Shaping a nanobody to a charged, helical surface of a Corynebacterium N-acetyltransferase

This site on a Corynebacterium N-acetyltransferase mixes acidic and basic side chains with small nonpolar patches, spread over helices and nearby loops. A binder has to cover the nonpolar parts without stripping water from charges it cannot pair with.

Target sequence: MCAMSTQVQHQPDNSRFVIMVDGQEAGLALYQESQGVRDFHHTEIYPQFQGQGLSSPLIKAALEDTKNVGLKIKPTCSAVEHFLRKEANAQFRALIAD

Starting nanobody (VHH): QVQLQESGGGLVQAGGSLRLSCTASGRTFSTYSMGWFRQAPGKEREFVATVSLVGGNTDYADSVKGRFTISRDNAKNTVYLQMNSLKPEDTAVYYCAASIYKRARSESKYDYWGQGTQVTVSS

Predicted structure:
């Protein structure tokens, strides 16, 4: 029996990705999109959900979606920049815009 | 987790040439832009050149443009700096560095650094 579920929802009307834990919003990644680039400028895991490793799956899902729709990124938020510095996430570095 | 090792530094007369090499460890060399920085005694470390992972695009500090050439060989995990028409003001410790950014001129964008190699240009 799974006691916890996580999923990431893309809310394009609000230019954000939201991570849900058992149906409750636990954090978000905000972007501004222009000229084929998503500028991820804010990432947040709400205090009651911190320490559970949620920022990595949130950012990964956001970057996977961005890759799948053919867009580039700007890692303005330090959490996204830190994610990209991890060797396990090296495949996403090609998304970084000039 | 990339480790960088410079070589090829030394003493050279003004007008001469040197080629610096930097070898990298690790499986993800091709995912980094590689750069050279230098630091003269009593000065801040300054950008010299960078070569991008994508397309091999290069960028140079104005002070070395036309004299220095950066290149990379991904099969050998190596980046090079060919330095021609050397001047005494090129005397510095030269550092190899790696960045996830394509065109980073700021040292704060470089995560991994070598130990440096001394280049001394005599008049």
């Amino acid at each position: 029996m799974c006691a916890m579920s996580t999923q990431v929802q893309h809310q394009p009307d609000n230019s954000r990705f939201v991570i849900m834990v058992d149906g409750q919003e636990a954090g978000l990644a905000l972007y501004q999109e222009s000229q084929g680039v998503r500028d991820f400028h804010h990432t947040e895991i709400y205090p009651q959900f911190q320490g559970q490793g949620l920022s990595s799956p949130l950012i990964k899902a956001a970057l996977e979606d961005t890759k799948n729709v053919g867009l580039k990124i700007k890692p303005t938020c330090s959490a996204v920049e830190h994610f990209l510095r991890k060797e396990a996430n090296a495949q996403f570095r090609a998304l970084i815009a000039d | 987790q990339v480790q960088l090792q410079e070589s090829g530094g030394g003493l050279v007369q003004a007008g001469g040439s040197l080629r610096l090499s930097c070898t990298a460890s690790g499986r993800t060399f091709s995912t980094y832009s590689m750069g050279w920085f230098r630091q003269a005694p009593g000065k801040e470390r300054e950008f010299v050149a960078t070569v991008s992972l994508v397309g091999g695009n290069t960028d140079y500090a104005d002070s070395v443009k036309g004299r220095f050439t950066i290149s990379r060989d991904n099969a050998k995990n190596t980046v090079y700096l060919q330095m021609n028409s050397l001047k005494p003001e090129d005397t510095a410790v030269y550092y190899c560095a790696a960045s996830i950014y394509k065109r980073a001129r700021s040292e704060s964008k470089y995560d991994y650094w070598g130990q440096g190699t001394q280049v001394t240009v005599s008049s």

Every structure and binding outcome here comes from computation, with nothing measured by experiment. Numbering runs sequentially along each chain rather than following an antibody scheme, and residues belong to the nanobody unless identified as the target's. Each mutant is built on and compared with the baseline, the best design up to that point. The starting nanobody has no reliable modelled position on the target.

The mutant R27I/Y32W is predicted to strengthen binding greatly and becomes the baseline. The nanobody now settles into a defined pose, with both CDR1 positions meeting the target's loop residue E87. I27 rests against that glutamate, while W32 hydrogen-bonds to it and lies against target R93. Tryptophan plausibly suits this spot because it pairs an NH donor with a broad ring that can cover an arginine, although the gain cannot be divided between the changes.

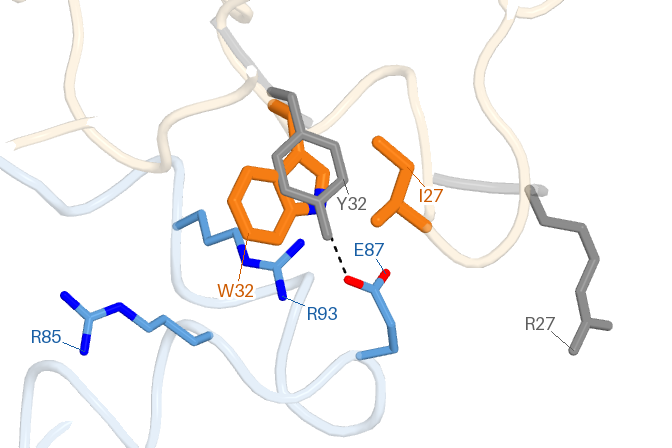
Y32W and R27I near target R85, E87 and R93, with old side chains in gray, new ones in orange and target residues in blue. Here and below, any dashes link polar atoms that lie close in one sampled model; some don't hold up in repeat predictions, and the text doesn't count them.

With I27P/V54F, computed binding goes down sharply. P27 still contacts target E87, and F54 in CDR2 sits against target A94, which valine only grazed. However, the hydrogen bonds to that glutamate from W32 and the T28 backbone disappear. Proline restricts the backbone and may pull CDR1 out of alignment, a likelier culprit than the added phenylalanine contact.

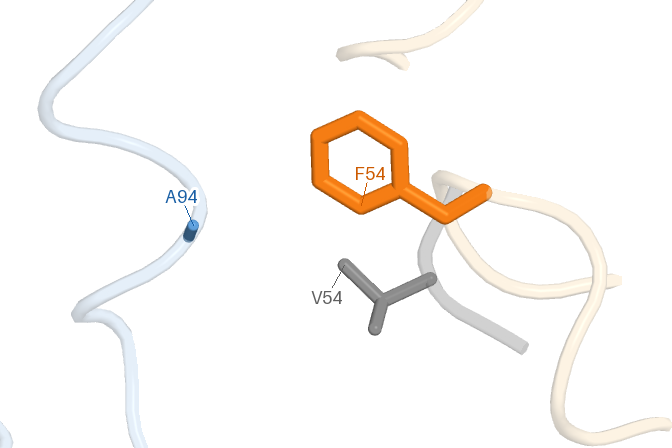
V54F beside target A94.

G26V/K102I is expected to hurt binding. Position 26 only brushes target E87 with either side chain. In CDR3, isoleucine gives up the lysine's salt bridge to target D98 and hydrogen bond to the target I96 backbone, but also removes a positive charge near target K72. I102 leans on the target's D98, R103 takes over the salt bridge, and L53 reaches target A94. Given this compensation, the cost may lie partly in losing the flexibility of G26.

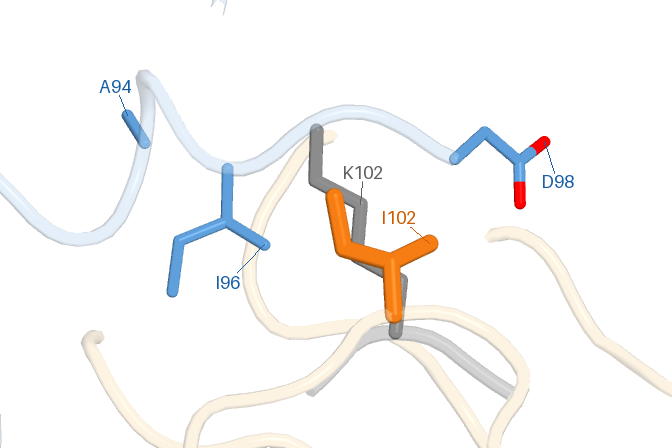
K102I with target A94, I96 and D98.

Predicted binding is much weaker for I100V/D111S, both in CDR3. V100 keeps the isoleucine's contacts with target R93 and I96 and adds target R85, but neighboring Y101 loses touch with the target's I96. D111 lay against the target's R85 and formed a salt bridge with it, whereas serine hardly reaches it. Shortening both side chains probably loosens the fit of the loop.

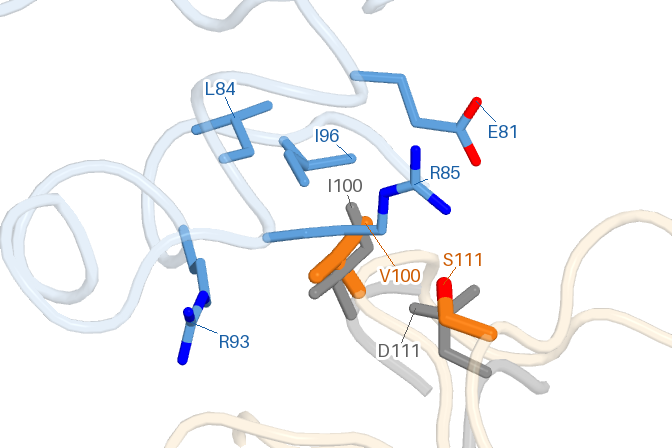
I100V and D111S among target E81, L84, R85, R93 and I96.

T31M/V54M/D111Y leaves computed binding about level, so the baseline stays. M31 contacts target A90 as threonine did and hydrogen-bonds to target R93 through its backbone. M54 finds no lasting partner, while I100 picks up target L84. Y111 cannot form the salt bridge to target R85 but still lies against it, which suggests that covering this arginine can stand in for pairing with its charge.

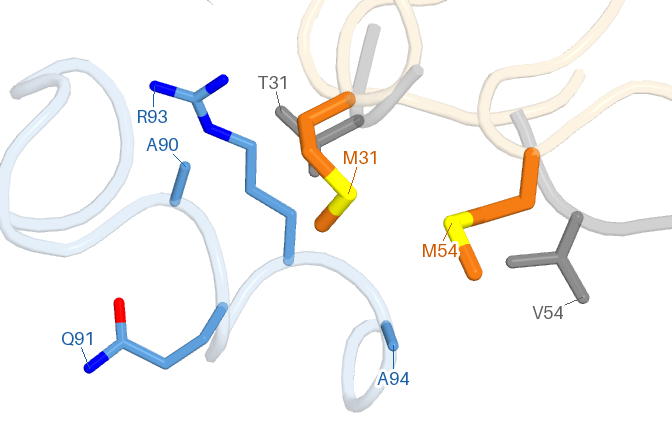
T31M and V54M near target A90, Q91, R93 and A94.

For G26I/I27L, the prediction is far weaker binding. I26 skims target E87 much as glycine did, L27 makes less contact with it than isoleucine, and T28 gains target A90. These modest shifts do not explain so large a drop. Both replacements of G26 have come in losing mutants, so CDR1 may need a backbone shape there that branched residues adopt poorly.

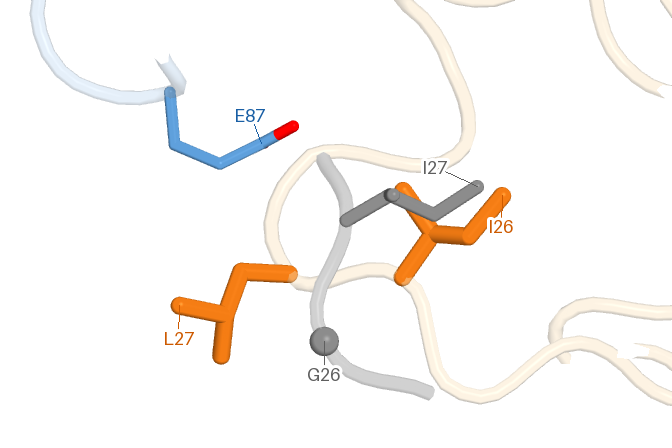
I27L and G26I beside target E87.

T28W/T31Q makes little difference to predicted binding and is not kept. W28 loses the threonine side chain's hydrogen bond to target E87, retains the backbone one, and reaches target A90. Q31 also contacts that alanine and bonds to target R93 through its backbone. Elsewhere, nonpolar contact grows slightly, and K102 trades its salt bridge for a bond to the target A94 backbone. Both changed positions seem able to accept larger side chains while their backbones supply the hydrogen bonds.

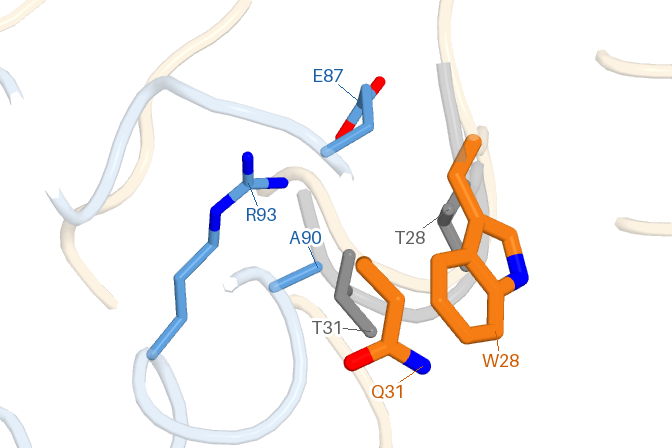
T28W and T31Q with target E87, A90 and R93.

I27F/K102I/D111E is predicted to weaken binding severely. No dependable pose remains, so only the old contacts can be read: I27 against target E87, K102 bonded to target I96 and D98, and D111 paired with target R85. Glutamate keeps the charge but extends its reach, and phenylalanine adds bulk. An earlier mutant held its pose with K102I, so that change alone is an unlikely explanation.

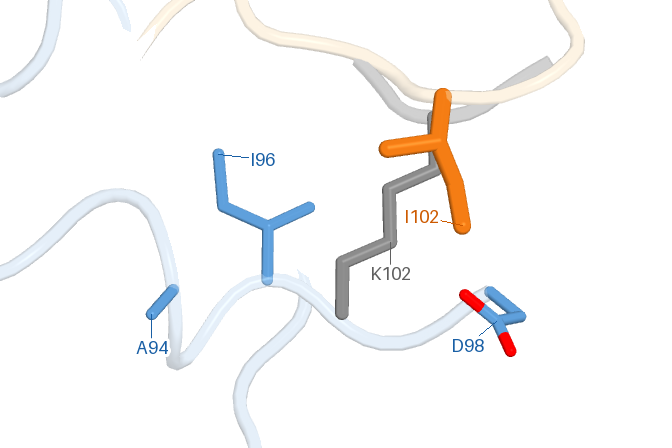
K102I laid onto the baseline's pose, near target A94, I96 and D98.

Computed binding falls steeply with W32Y/Y101V. The model can no longer place the nanobody with confidence. Y101 had spanned target P75, E81 and I96 and hydrogen-bonded to the glutamate, a job for which valine lacks both the reach and the hydroxyl. Restoring tyrosine at 32 also removes the indole that joined target E87 and R93. Either loss could be responsible.

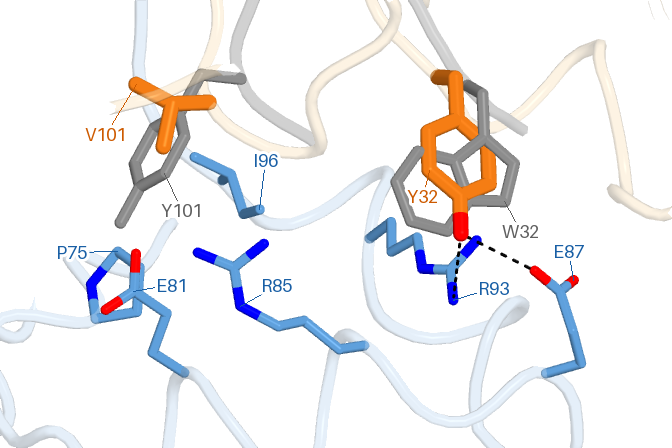
W32Y and Y101V with target P75, E81, R85, E87, R93 and I96.

With I27L/T28I, computed binding goes up, and this mutant becomes the baseline. L27 has only a light touch on target E87. I28 keeps the backbone hydrogen bond to that glutamate and replaces the hydroxyl bond with nonpolar contact, and W32 now presses against it too. K102 again exchanges its salt bridge to target D98 for a bond to the target A94 backbone. The glutamate seems well served by having its carbon chain covered while its carboxylate keeps polar partners. Since I27L is tolerated here, suspicion for the G26I/I27L drop shifts toward G26I.

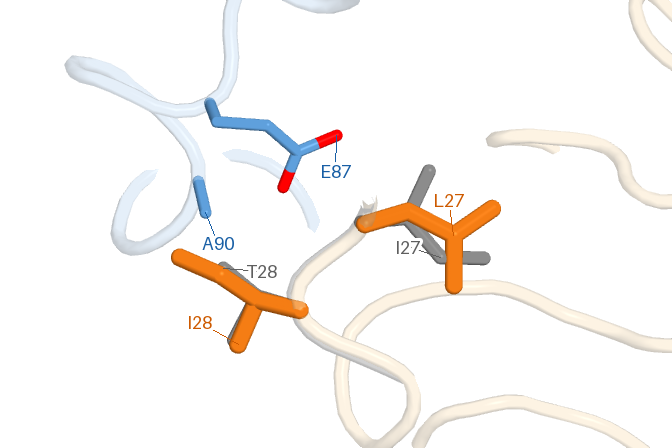
T28I and I27L next to target E87 and A90.

T31P/Y101E is expected to hurt binding badly. The pose becomes uncertain, leaving no new contacts to inspect. T31 had touched target A90 and hydrogen-bonded to target R93, and proline may distort this stretch of CDR1. Glutamate at 101 would remove the ring from target P75 and I96 and bring a negative charge toward target E81, where repulsion is likely.

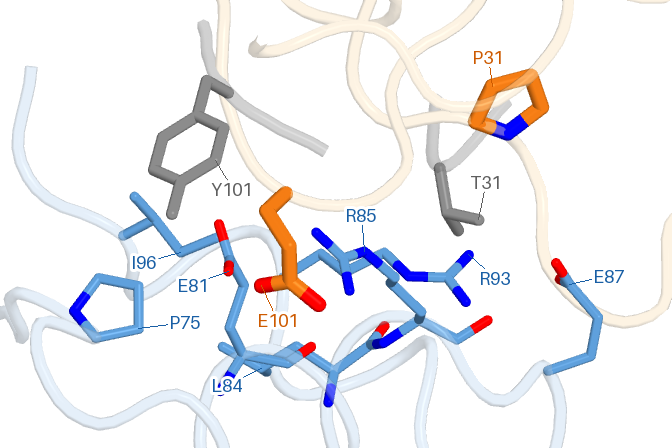
Y101E and T31P overlaid on the baseline's pose, with target residues including P75, E81, R93 and I96.

Much weaker binding is predicted for I28V/T31S/I100D. This mutant also lacks a trustworthy pose. The CDR1 changes each trim a carbon from side chains touching target E87 and A90, respectively. I100 had nestled among target L84, R85, R93 and I96. Aspartate might look attractive between arginines, but it would bury a charge beside leucine and isoleucine, probably the costliest of these changes.

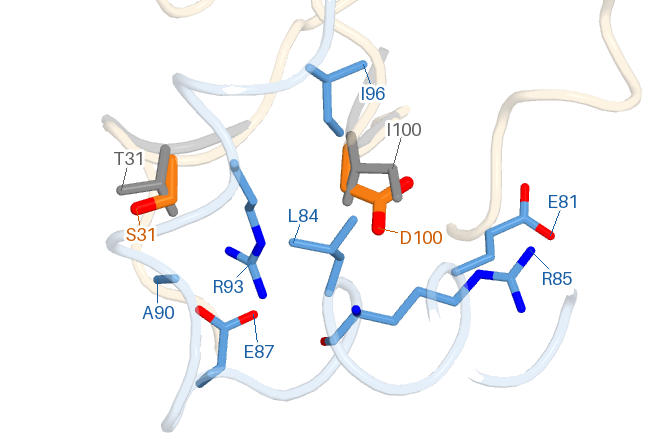
I100D and T31S set on the baseline's pose, with target residues including L84, R85, A90, R93 and I96.

T31F/L53E/I100M sends computed binding far down. Again the placement is unreliable. L53 in CDR2 had rested on target R93, and any attraction glutamate offers that arginine fails to rescue the mutant. Phenylalanine may crowd target A90, and methionine, though nonpolar, lacks the compact branched shape of I100. The effects cannot be separated.

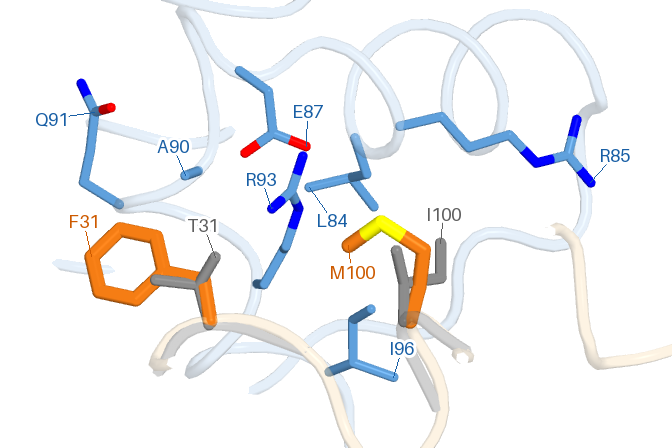
I100M and T31F placed on the baseline's pose, with target residues including L84, R85, A90, R93 and I96.

L27R/Y101W/D111E is predicted to weaken binding greatly. No convincing complex forms in the model, even with an arginine restored near target E87. Tryptophan keeps position 101 aromatic, but its larger ring and differently placed donor may not reproduce tyrosine's fit against target P75, E81 and I96. D111E, which lengthens the partner of target R85, has now accompanied a lost pose twice, though never alone.

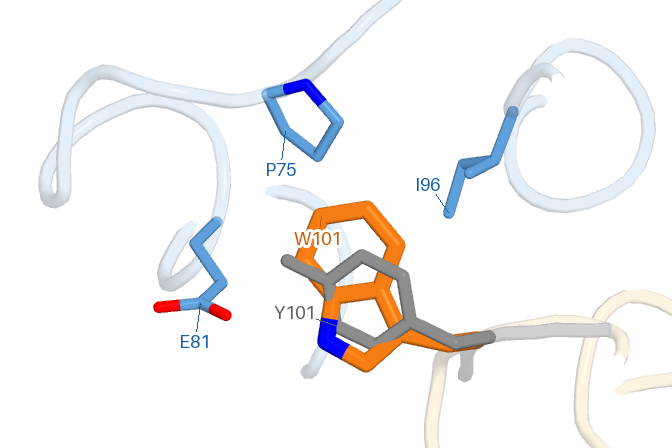
Y101W superimposed on the baseline's pose, beside target P75, E81 and I96.

For T31L/I100L, predicted binding is far weaker. The pose again becomes doubtful. L31 removes the hydroxyl near target R93, but methionine and glutamine were tolerated there. That points tentatively to position 100, where leucine has the same size as isoleucine but branches farther out. The space among target L84, R85, R93 and I96 may select for shape as well as hydrophobicity.

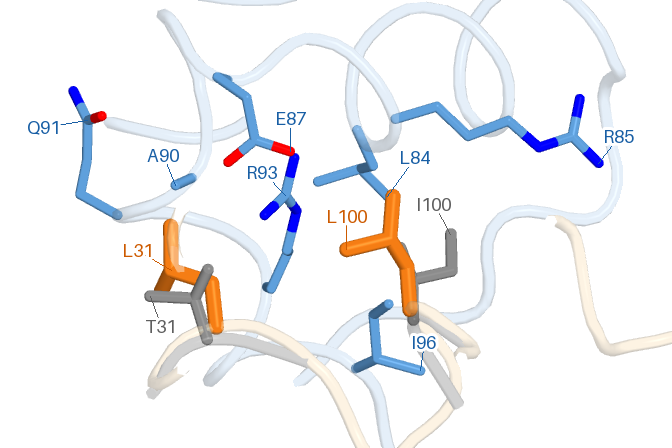
I100L and T31L mapped onto the baseline's pose, with target residues including L84, R85, A90, R93 and I96.

L53A/V54F/K102A is predicted to strengthen binding and becomes the baseline. A53 gives up the leucine's contact with target R93, and I100 also leaves that arginine. F54 now covers it, along with target A94, which valine already touched. A102 just grazes target D98, forfeiting the lysine's bonds to the target A94 and I96 backbone but removing the like charge near target K72. Room for the ring and relief of repulsion could both contribute. The result also supports proline as the problem in I27P/V54F.

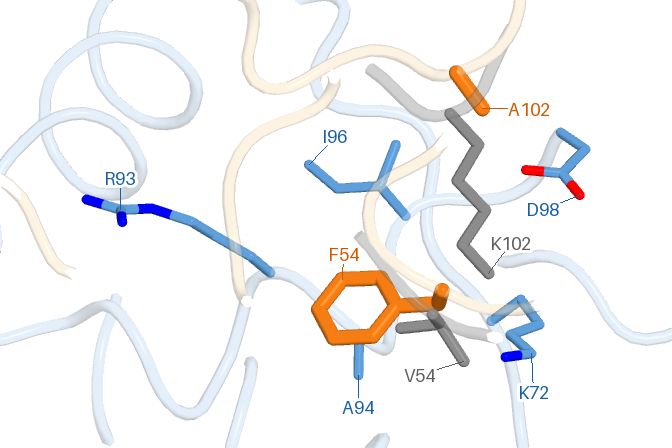
K102A and V54F with target K72, R93, A94, I96 and D98.

This is the best design overall, with a confidently modelled interface and far stronger predicted binding than the start. It carries R27L/T28I/Y32W/L53A/V54F/K102A.

Final sequence: QVQLQESGGGLVQAGGSLRLSCTASGLIFSTWSMGWFRQAPGKEREFVATVSAFGGNTDYADSVKGRFTISRDNAKNTVYLQMNSLKPEDTAVYYCAASIYARARSESKYDYWGQGTQVTVSS

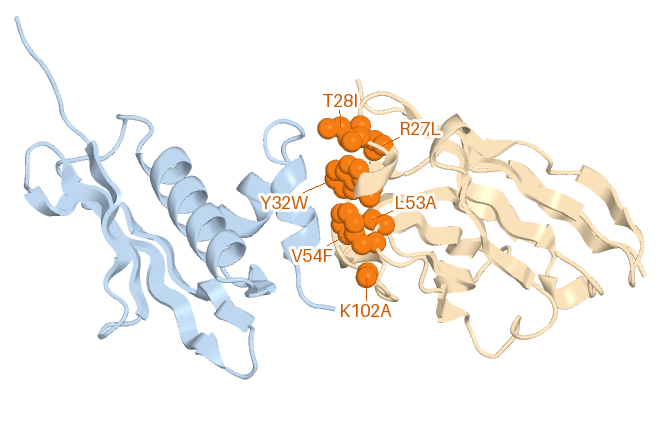
The final complex, with the target in pale blue, the nanobody in pale orange and side chains that differ from the start as orange spheres.

The predictions favor a binder that covers this target's long charged side chains while supplying well-placed polar partners. In CDR1, that means isoleucine at 28 and tryptophan at 32, both touching and hydrogen-bonding to target E87, the former through its backbone. Position 27 does well with leucine or isoleucine. T31 meets target A90 and R93, with methionine and glutamine apparently acceptable. In CDR2, phenylalanine at 54 beside a small residue at 53 covers target R93 and A94.

In CDR3, the models favor isoleucine at 100 against target R85 and I96, and tyrosine at 101 across target P75, E81 and I96. Every mutant altering either does much worse, though always with other changes present. Position 111 should stay in contact with target R85, through aspartate or possibly tyrosine, while 102 can be small and neutral. The predictions argue against branched residues at 26, proline in CDR1, acids at 100 or 101, serine or glutamate at 111, and the assumption that a chemically similar residue will fit equally well.